User: The target is the putative mRNA interferase YoeB from Bacteroidota: MEDETYKLKYSDEYLNHLKKHLKSGQRKVLAKIDSLLDEIETHPTTGTGQVEPLKGYGERNVYSRRIDKKHRLTYEVFEEERYIEILSAYGHYE

The starting antibody Fv, with its heavy chain (HC) and light chain (LC) each numbered sequentially, is: VH: QVQLVQSGAEVKKPGSSVKVSCKASGYSSGILQLSWVRQAPGQGLEYLGYIISVIDYPNYNDKFKGRVTITADKSTSTAYMELSSLRSEDTAVYYCARDSVRLTSPSEYVWGQGTMVTVSS VL: DVVMTQSPLSLPVTLGQPASISCRSSQSLDSSDGDILLYWFQQRPGQSPRRLIYKTSNRDSGVPDRFSGSGSGTDFTLKISRVEAEDVGVYYCMQRSIDSQTFGQGTKLEIK

In silico complex, binder last:
Amino acid sequence: MEDETYKLKYSDEYLNHLKKHLKSGQRKVLAKIDSLLDEIETHPTTGTGQVEPLKGYGERNVYSRRIDKKHRLTYEVFEEERYIEILSAYGHYE
Amino acid sequence: QVQLVQSGAEVKKPGSSVKVSCKASGYSSGILQLSWVRQAPGQGLEYLGYIISVIDYPNYNDKFKGRVTITADKSTSTAYMELSSLRSEDTAVYYCARDSVRLTSPSEYVWGQGTMVTVSS
Amino acid sequence: DVVMTQSPLSLPVTLGQPASISCRSSQSLDSSDGDILLYWFQQRPGQSPRRLIYKTSNRDSGVPDRFSGSGSGTDFTLKISRVEAEDVGVYYCMQRSIDSQTFGQGTKLEIK
Repeated sequence: MEDETYKLKYSDEYLNHLKKHLKSGQRKVLAKIDSLLDEIETHPTTGTGQVEPLKGYGERNVYSRRIDKKHRLTYEVFEEERYIEILSAYGHYE
Repeated sequence: QVQLVQSGAEVKKPGSSVKVSCKASGYSSGILQLSWVRQAPGQGLEYLGYIISVIDYPNYNDKFKGRVTITADKSTSTAYMELSSLRSEDTAVYYCARDSVRLTSPSEYVWGQGTMVTVSS
Repeated sequence: DVVMTQSPLSLPVTLGQPASISCRSSQSLDSSDGDILLYWFQQRPGQSPRRLIYKTSNRDSGVPDRFSGSGSGTDFTLKISRVEAEDVGVYYCMQRSIDSQTFGQGTKLEIK
């Protein structure tokens, strides 16, 4: 296939976070998440949102991007399988 | 290779209800947004609402709020649109369309074949 | 509600010539992140609609490069550089948000 993009998969936690943002009418948050996902599926480790690898996941390649002051998008990159699991999109350090 | 297959044509009396089904095939799992759009004879497209089936999140066009109900059955990969208190101006072809939960839209937007609903005395 | 107004409503075009369809929104579709969720659909006679353009200017998969979209704010355009017989049909613009989707009235393209 000539597709250079990664396949995105969505965790249950992310789906719950998406539902929270939808119910609260967070249009700017939802738009930023969409923008970040577009970047992630083509260049998962570079781009906007102050991309950074997260420590504490051992061998897992988990990254974070800033949605806004309150929220971060976290995701795990499976480079060999060419997919990315979107893990969370609500809050950050508690 | 996602396909959307809708239920067959219906003839209804004013004041009754109609429930149109939309079954998705050729996909396994993931986040799907199924939208409903209608088209009266010789007229343009009119949006009714959507559902994000995996999280059971419907959203409706205010014009139809109170008359339209959109639901999904994840076990059968089928969405439903029910329109109540039918009037003659509800005569239209009703389409379902697939979109992704991502608002930036996937590489392909898929429409069902349409369901003709005729409301007449 | 955002109202989408298309012009012209009827567009007879000579085969091989360019065509241009205008779509105007009642309020700006600009967003803070730069994405403008303005879409174009084609409906050939007797068929379901098909998406041509998403996010103002991106061609959908399988759409010929003779189709192009542009615009910002309240003014948007679909252009066909060289009209072919298969382009006959009705063209709709649509704005999209999480709260609503609104179509223009449609532009019927015919070969004269």

Reply: All structures and binding outcomes here are computational predictions, not measurements.

User: What happens with HC Leu103 to Phe? The leucine's backbone hydrogen-bonds to target Asp34.

Reply: Predicted binding is about the same, so the starting Fv remains the working design. Phenylalanine keeps that bond and rests against target Leu22, while HC Ser105 gains a hydrogen bond to target Asp38. The backbone may matter more here than the side chain.

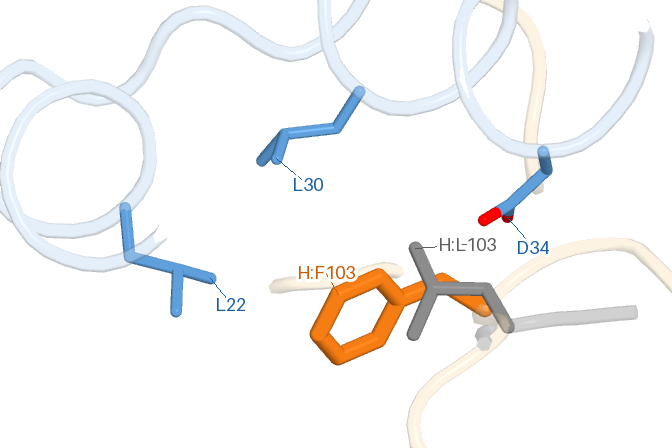
HC Leu103 to Phe, with the old side chain gray, the new one orange, and target Leu22, Leu30 and Asp34 blue. In every panel, a dashed line is a polar contact in that particular model; the text follows the consensus of the predictions, so the two can differ.

User: HC Ile55, in CDR-H2, lies against target Leu15 and Lys19, and its backbone hydrogen-bonds to that lysine. What about HC Ile55 to Glu?

Reply: This is predicted to weaken binding greatly, and isoleucine stays. No reliable bound arrangement emerges, so the new contacts are unknown. Putting a carboxylate against target Leu15 probably costs more than the nearby lysine can repay.

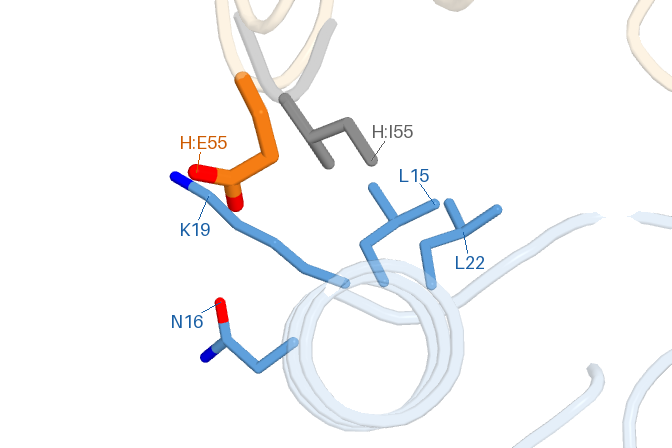
HC Ile55 to Glu, overlaid on the earlier pose beside target Leu15, Asn16, Lys19 and Leu22.

User: And the opposite charge, HC Ile55 to Arg?

Reply: That candidate also comes out far behind in the prediction and cannot be placed on the target with confidence. With both charges disfavored, the likely need is for a nonpolar side chain against target Leu15.

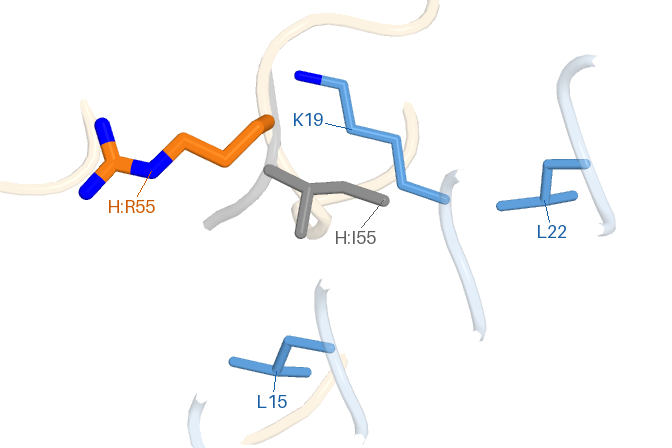
HC Ile55 to Arg, overlaid on the earlier pose beside target Leu15, Lys19 and Leu22.

User: HC Tyr57 leans on target Leu22 and hydrogen-bonds to its backbone. How does HC Tyr57 to Arg fare?

Reply: It is expected to be a much weaker binder, so tyrosine is kept. The candidate's position on the target is uncertain. Arginine can donate hydrogen bonds, but it probably cannot replace a rigid ring that covers a leucine while holding a hydroxyl in place.

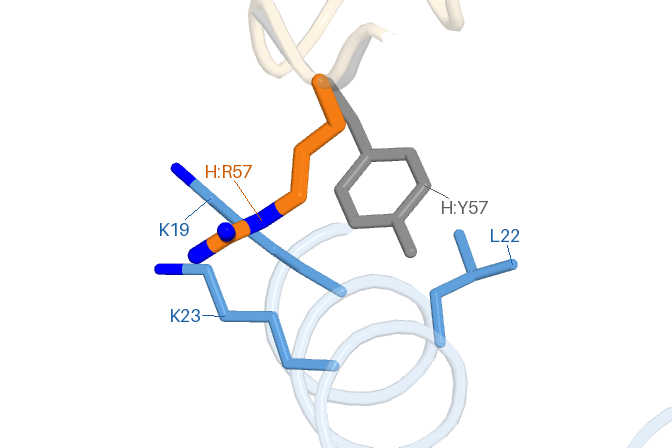
HC Tyr57 to Arg, superimposed on the earlier pose with target Lys19, Leu22 and Lys23.

User: One candidate combines HC Ile31 to Tyr, LC Ser32 to Met and LC Lys55 to Asn. The isoleucine contacts target Tyr10, the serine grazes target Lys28, and the lysine forms a salt bridge with target Asp38. What is the result?

Reply: Together they are predicted to weaken binding, and none is kept. There is no dependable model of the complex. Crowding by the tyrosine or loss of the salt bridge could contribute, but the effects cannot be separated.

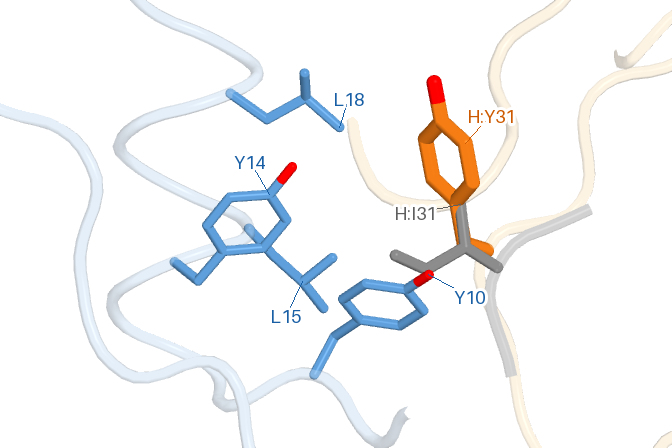
HC Ile31 to Tyr, overlaid on the earlier pose with target Tyr10, Tyr14, Leu15 and Leu18.

User: What about HC Ile52 to Lys, HC Val54 to Ile and HC Thr104 to Arg together? The original isoleucine brushes target Leu22, the valine sits on target Leu15, and the threonine hydrogen-bonds to target Asp38 and, through its backbone, target Asp34.

Reply: This candidate comes out behind in the prediction and is set aside. Its binding geometry is unresolved. A charge near target Leu22 or extra bulk at the other sites might be responsible, though no single mutation can be blamed.

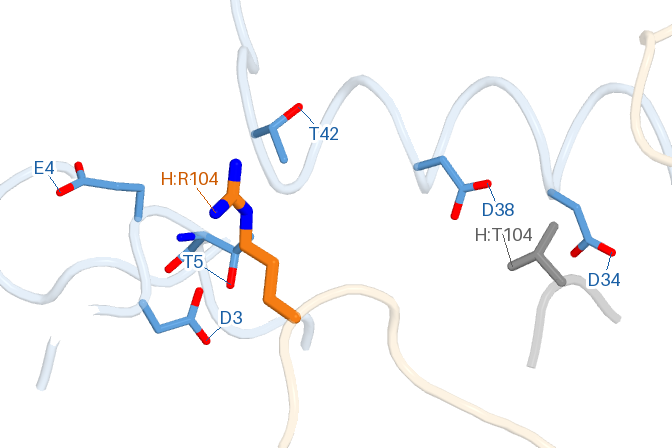
HC Thr104 to Arg, overlaid on the earlier pose with target residues including Glu4, Asp34 and Asp38.

User: Back in CDR-H3, where the leucine's backbone bonds to target Asp34, what does HC Leu103 to Pro do?

Reply: It is predicted to weaken binding, so leucine stays. No trustworthy pose is available, but proline lacks a backbone NH and restricts the loop's shape. It plausibly removes the hydrogen bond that phenylalanine preserves.

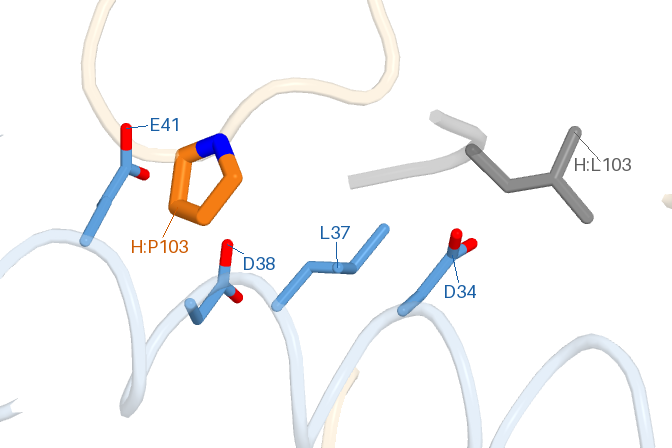
HC Leu103 to Pro, superimposed on the earlier pose with target Asp34, Leu37, Asp38 and Glu41.

User: LC Asp35, in CDR-L1, has no consistent contact with the target. What follows from LC Asp35 to Leu?

Reply: The mutation is predicted to strengthen binding greatly, and this candidate becomes the working design. Leucine only skims target Ala31 and Asp34. LC Asp33 gains a backbone-to-backbone hydrogen bond with target Lys28, and LC Ile98 trades packing against target Arg27 for target Leu22. Since the leucine touches so little, the benefit may come from removing a negative charge near target Asp34.

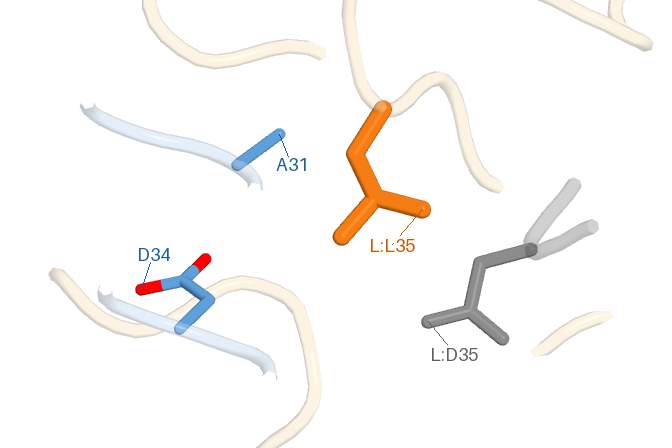
LC Asp35 to Leu beside target Ala31 and Asp34, with the previous binder overlaid on the new pose.

User: HC Asp56 just reaches target Lys19. How about HC Asp56 to Thr?

Reply: A weaker binder is expected, and aspartate is retained. Threonine makes similarly light contact. LC Asp33 gains a salt bridge with target Arg27 and contact with target Ala31, but loses its bond to target Lys28. HC Ile55 comes off target Leu18, and LC Ile98 off target Leu22. The aspartate may help position the loop through attraction to target Lys19.

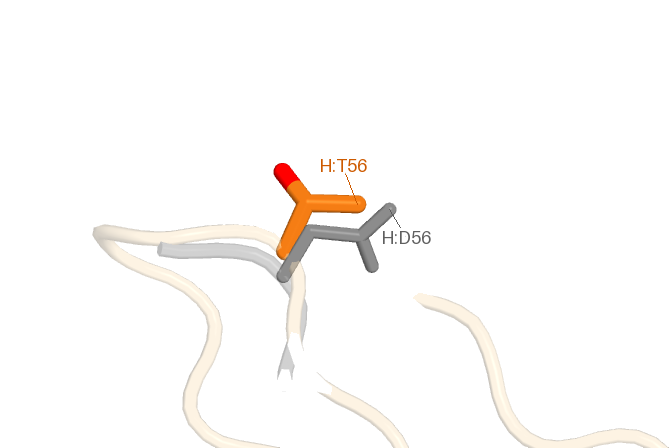
A close view of HC Asp56 to Thr.

User: HC Ile31 now rests against target Tyr10 and Leu15. What does HC Ile31 to Val give?

Reply: It comes out behind in the prediction, so isoleucine stays. Valine keeps target Tyr10 but meets target Leu18 instead of Leu15. The LC Asp33 bond to target Lys28 and the LC Ile98 contact with target Leu22 also disappear. Isoleucine's extra carbon probably fills this hydrophobic patch better.

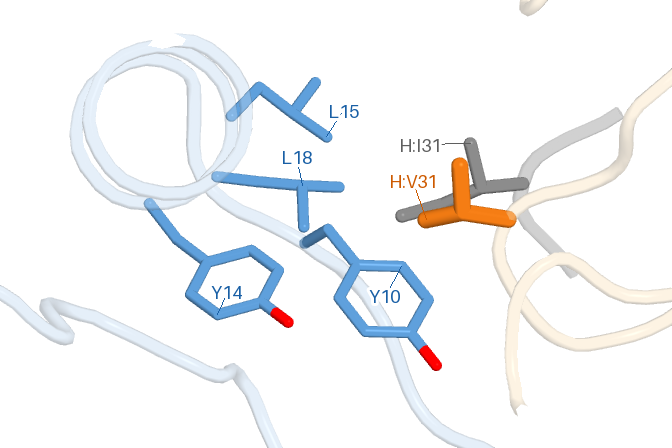
HC Ile31 to Val with target Tyr10, Tyr14, Leu15 and Leu18.

User: Consider HC Leu32 to Tyr, HC Gln33 to Ile and HC Ser53 to Pro, none at a position that steadily touches the target. How does the combination do?

Reply: It is expected to be a stronger binder, and all three mutations enter the working design. The new residues make no lasting target contact either. HC Ile31 gains target Leu18, while LC Asp33 forms a salt bridge with target Arg27 and meets target Ala31. Lost are the links from LC Asp33 to target Lys28, LC Ile98 to target Leu22, and LC Asp99 to target Arg27. The mutations may reshape or steady the HC loops, but their separate contributions are unknown.

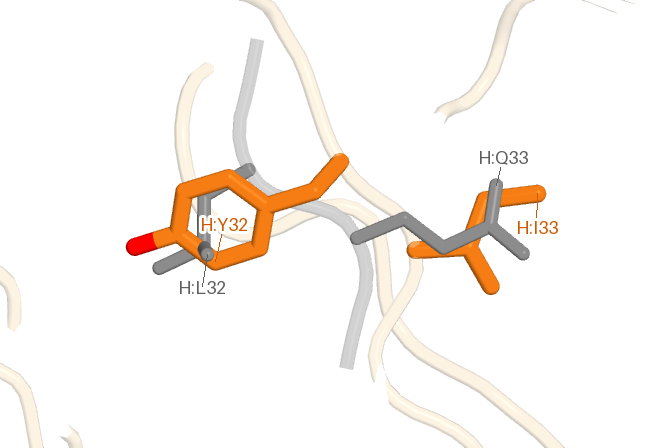
A close view of HC Leu32 to Tyr and HC Gln33 to Ile.

User: What about HC Val54 to Phe, where the valine sits against target Leu15?

Reply: That is predicted to weaken binding, and valine remains. Despite its size, phenylalanine only grazes target Leu15. The site appears to suit a compact side chain better than a broad ring.

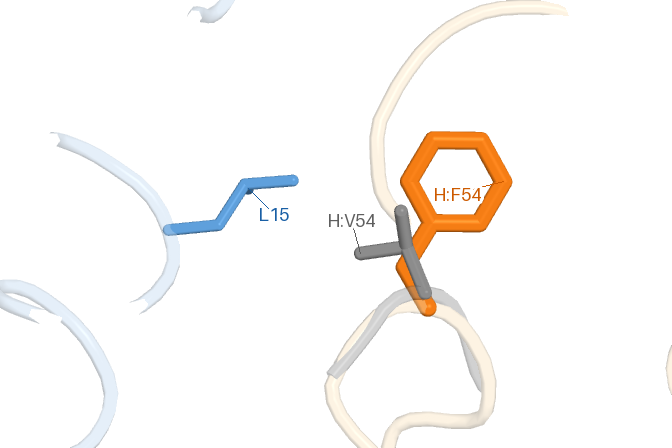
HC Val54 to Phe beside target Leu15.

User: HC Leu103 now touches target Ala31 as well as bonding to target Asp34. What happens with HC Leu103 to Lys?

Reply: The prediction is essentially level, so the working design stands. Lysine keeps the backbone bond and lies against target Asp34. HC Arg102 swaps packing on that aspartate for a salt bridge, and HC Thr104 shifts its packing from there to target Asp38. LC Leu35 settles against target Ala31, while HC Tyr57 leaves target Lys19. This again suggests that the backbone NH is what counts.

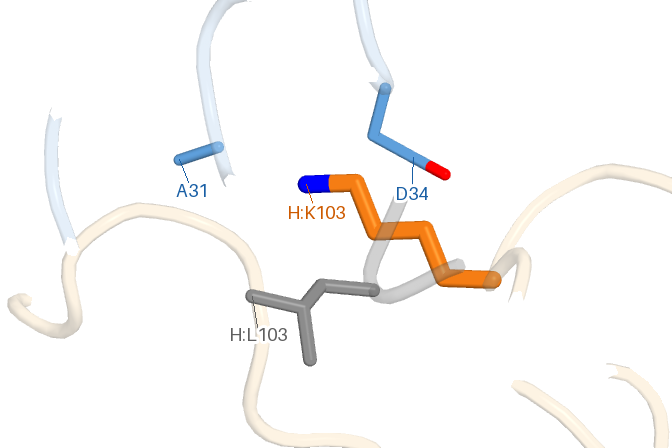
HC Leu103 to Lys with target Ala31 and Asp34.

User: HC Ser29, in CDR-H1, makes no regular target contact. How does HC Ser29 to Phe turn out?

Reply: It falls far behind in the prediction, and serine is kept. Phenylalanine finds no steady contact either. HC Ile31 loses target Leu15 and Leu18, and HC Tyr57 loses target Lys19, although HC Thr104 gains hydrogen bonding to target Asp34 and LC Leu35 reaches target Arg27. The bulky ring may distort CDR-H1 and draw it off the hydrophobic patch.

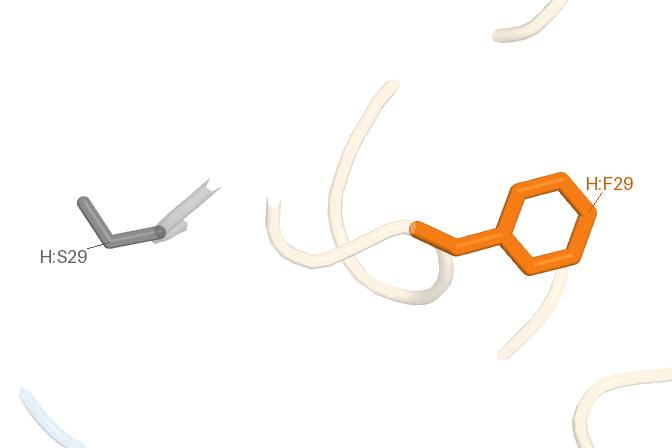
HC Ser29 to Phe, with the previous binder overlaid on the new pose.

User: And LC Leu37 to Val? The leucine lightly brushes target Arg27.

Reply: This candidate comes out ahead in the prediction and becomes the working design. Valine has no persistent target contact. LC Asp33 regains its backbone bond with target Lys28 and leaves target Ala31. HC Thr104 moves its hydrogen bonding from target Asp38 to Asp34, and HC Tyr57 loses target Lys19. A shorter side chain may let neighboring loops settle, though these exchanges do not clearly explain the gain.

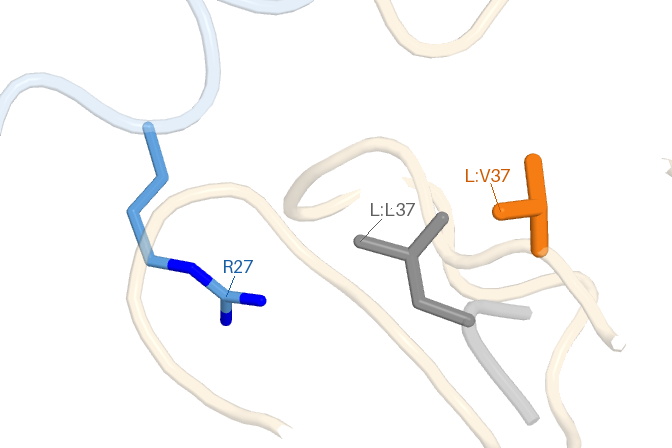
LC Leu37 to Val near target Arg27.

User: HC Gly30 is in marginal contact with target Tyr10. What does HC Gly30 to Asp change?

Reply: Expected binding hardly moves, and glycine stays. Aspartate also just skims target Tyr10, while HC Thr104 loses its backbone bond to target Asp34. The position probably lies far enough toward the rim for the charge to remain in water.

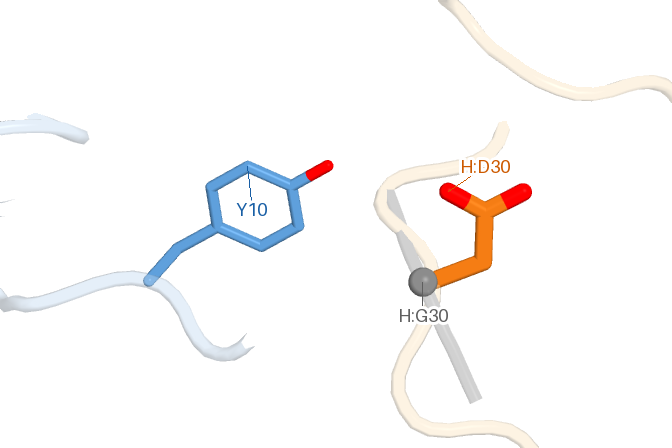
HC Gly30 to Asp beside target Tyr10.

User: HC Thr104 hydrogen-bonds to target Asp34 through both backbone and side chain, and nestles against target Asp34 and Asp38. What about HC Thr104 to Tyr?

Reply: The two come out about even in the prediction, so threonine is retained. Tyrosine gives up the hydrogen bonds and lies across target Asp34, Ser35 and Asp38. Its broader packing may offset that loss.

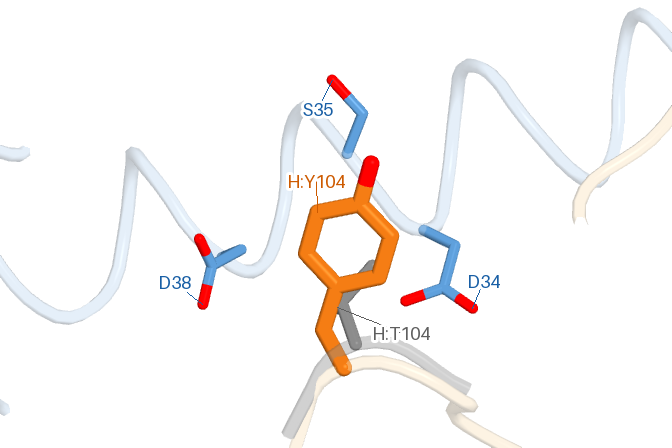
HC Thr104 to Tyr with target Asp34, Ser35 and Asp38.

User: Which candidate is best overall?

Reply: It carries HC Leu32 to Tyr, HC Gln33 to Ile, HC Ser53 to Pro, LC Asp35 to Leu and LC Leu37 to Val. Its interface is confidently modelled, and it is expected to be a much stronger binder than the starting Fv.

Its sequence is: VH: QVQLVQSGAEVKKPGSSVKVSCKASGYSSGIYILSWVRQAPGQGLEYLGYIIPVIDYPNYNDKFKGRVTITADKSTSTAYMELSSLRSEDTAVYYCARDSVRLTSPSEYVWGQGTMVTVSS VL: DVVMTQSPLSLPVTLGQPASISCRSSQSLDSSDGLIVLYWFQQRPGQSPRRLIYKTSNRDSGVPDRFSGSGSGTDFTLKISRVEAEDVGVYYCMQRSIDSQTFGQGTKLEIK

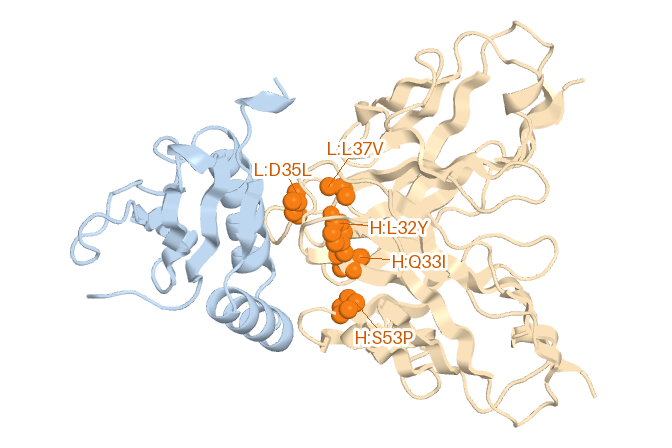
The whole final complex, with the target pale blue, the binder pale orange and side chains that differ from the start as orange spheres.

User: What does this target want from a binder?

Reply: The predictions favor closely fitted nonpolar side chains on the patch formed by target Tyr10, Tyr14, Leu15, Leu18 and Leu22. HC Ile31, Val54 and Ile55 supply branched aliphatic groups, and HC Tyr57 adds a ring and a hydrogen bond at target Leu22. LC Ile98 extends the packing to target Leu30.

Around target Asp34, they favor a free backbone NH at HC position 103, where leucine, phenylalanine and lysine all serve, threonine or tyrosine at HC position 104, and leucine over aspartate at LC position 35. Modelled salt bridges join HC Arg102 to target Glu41, and LC Asp33 and Asp99 to target Arg27, though no candidate mutates those residues. Away from direct contact, the predictions prefer LC Val37 and the combination of HC Tyr32, Ile33 and Pro53.

They disfavor charge at HC position 55, arginine at HC 57, proline at HC 103, shortening HC Ile31 to valine, and a bulky phenylalanine at HC 29 or 54.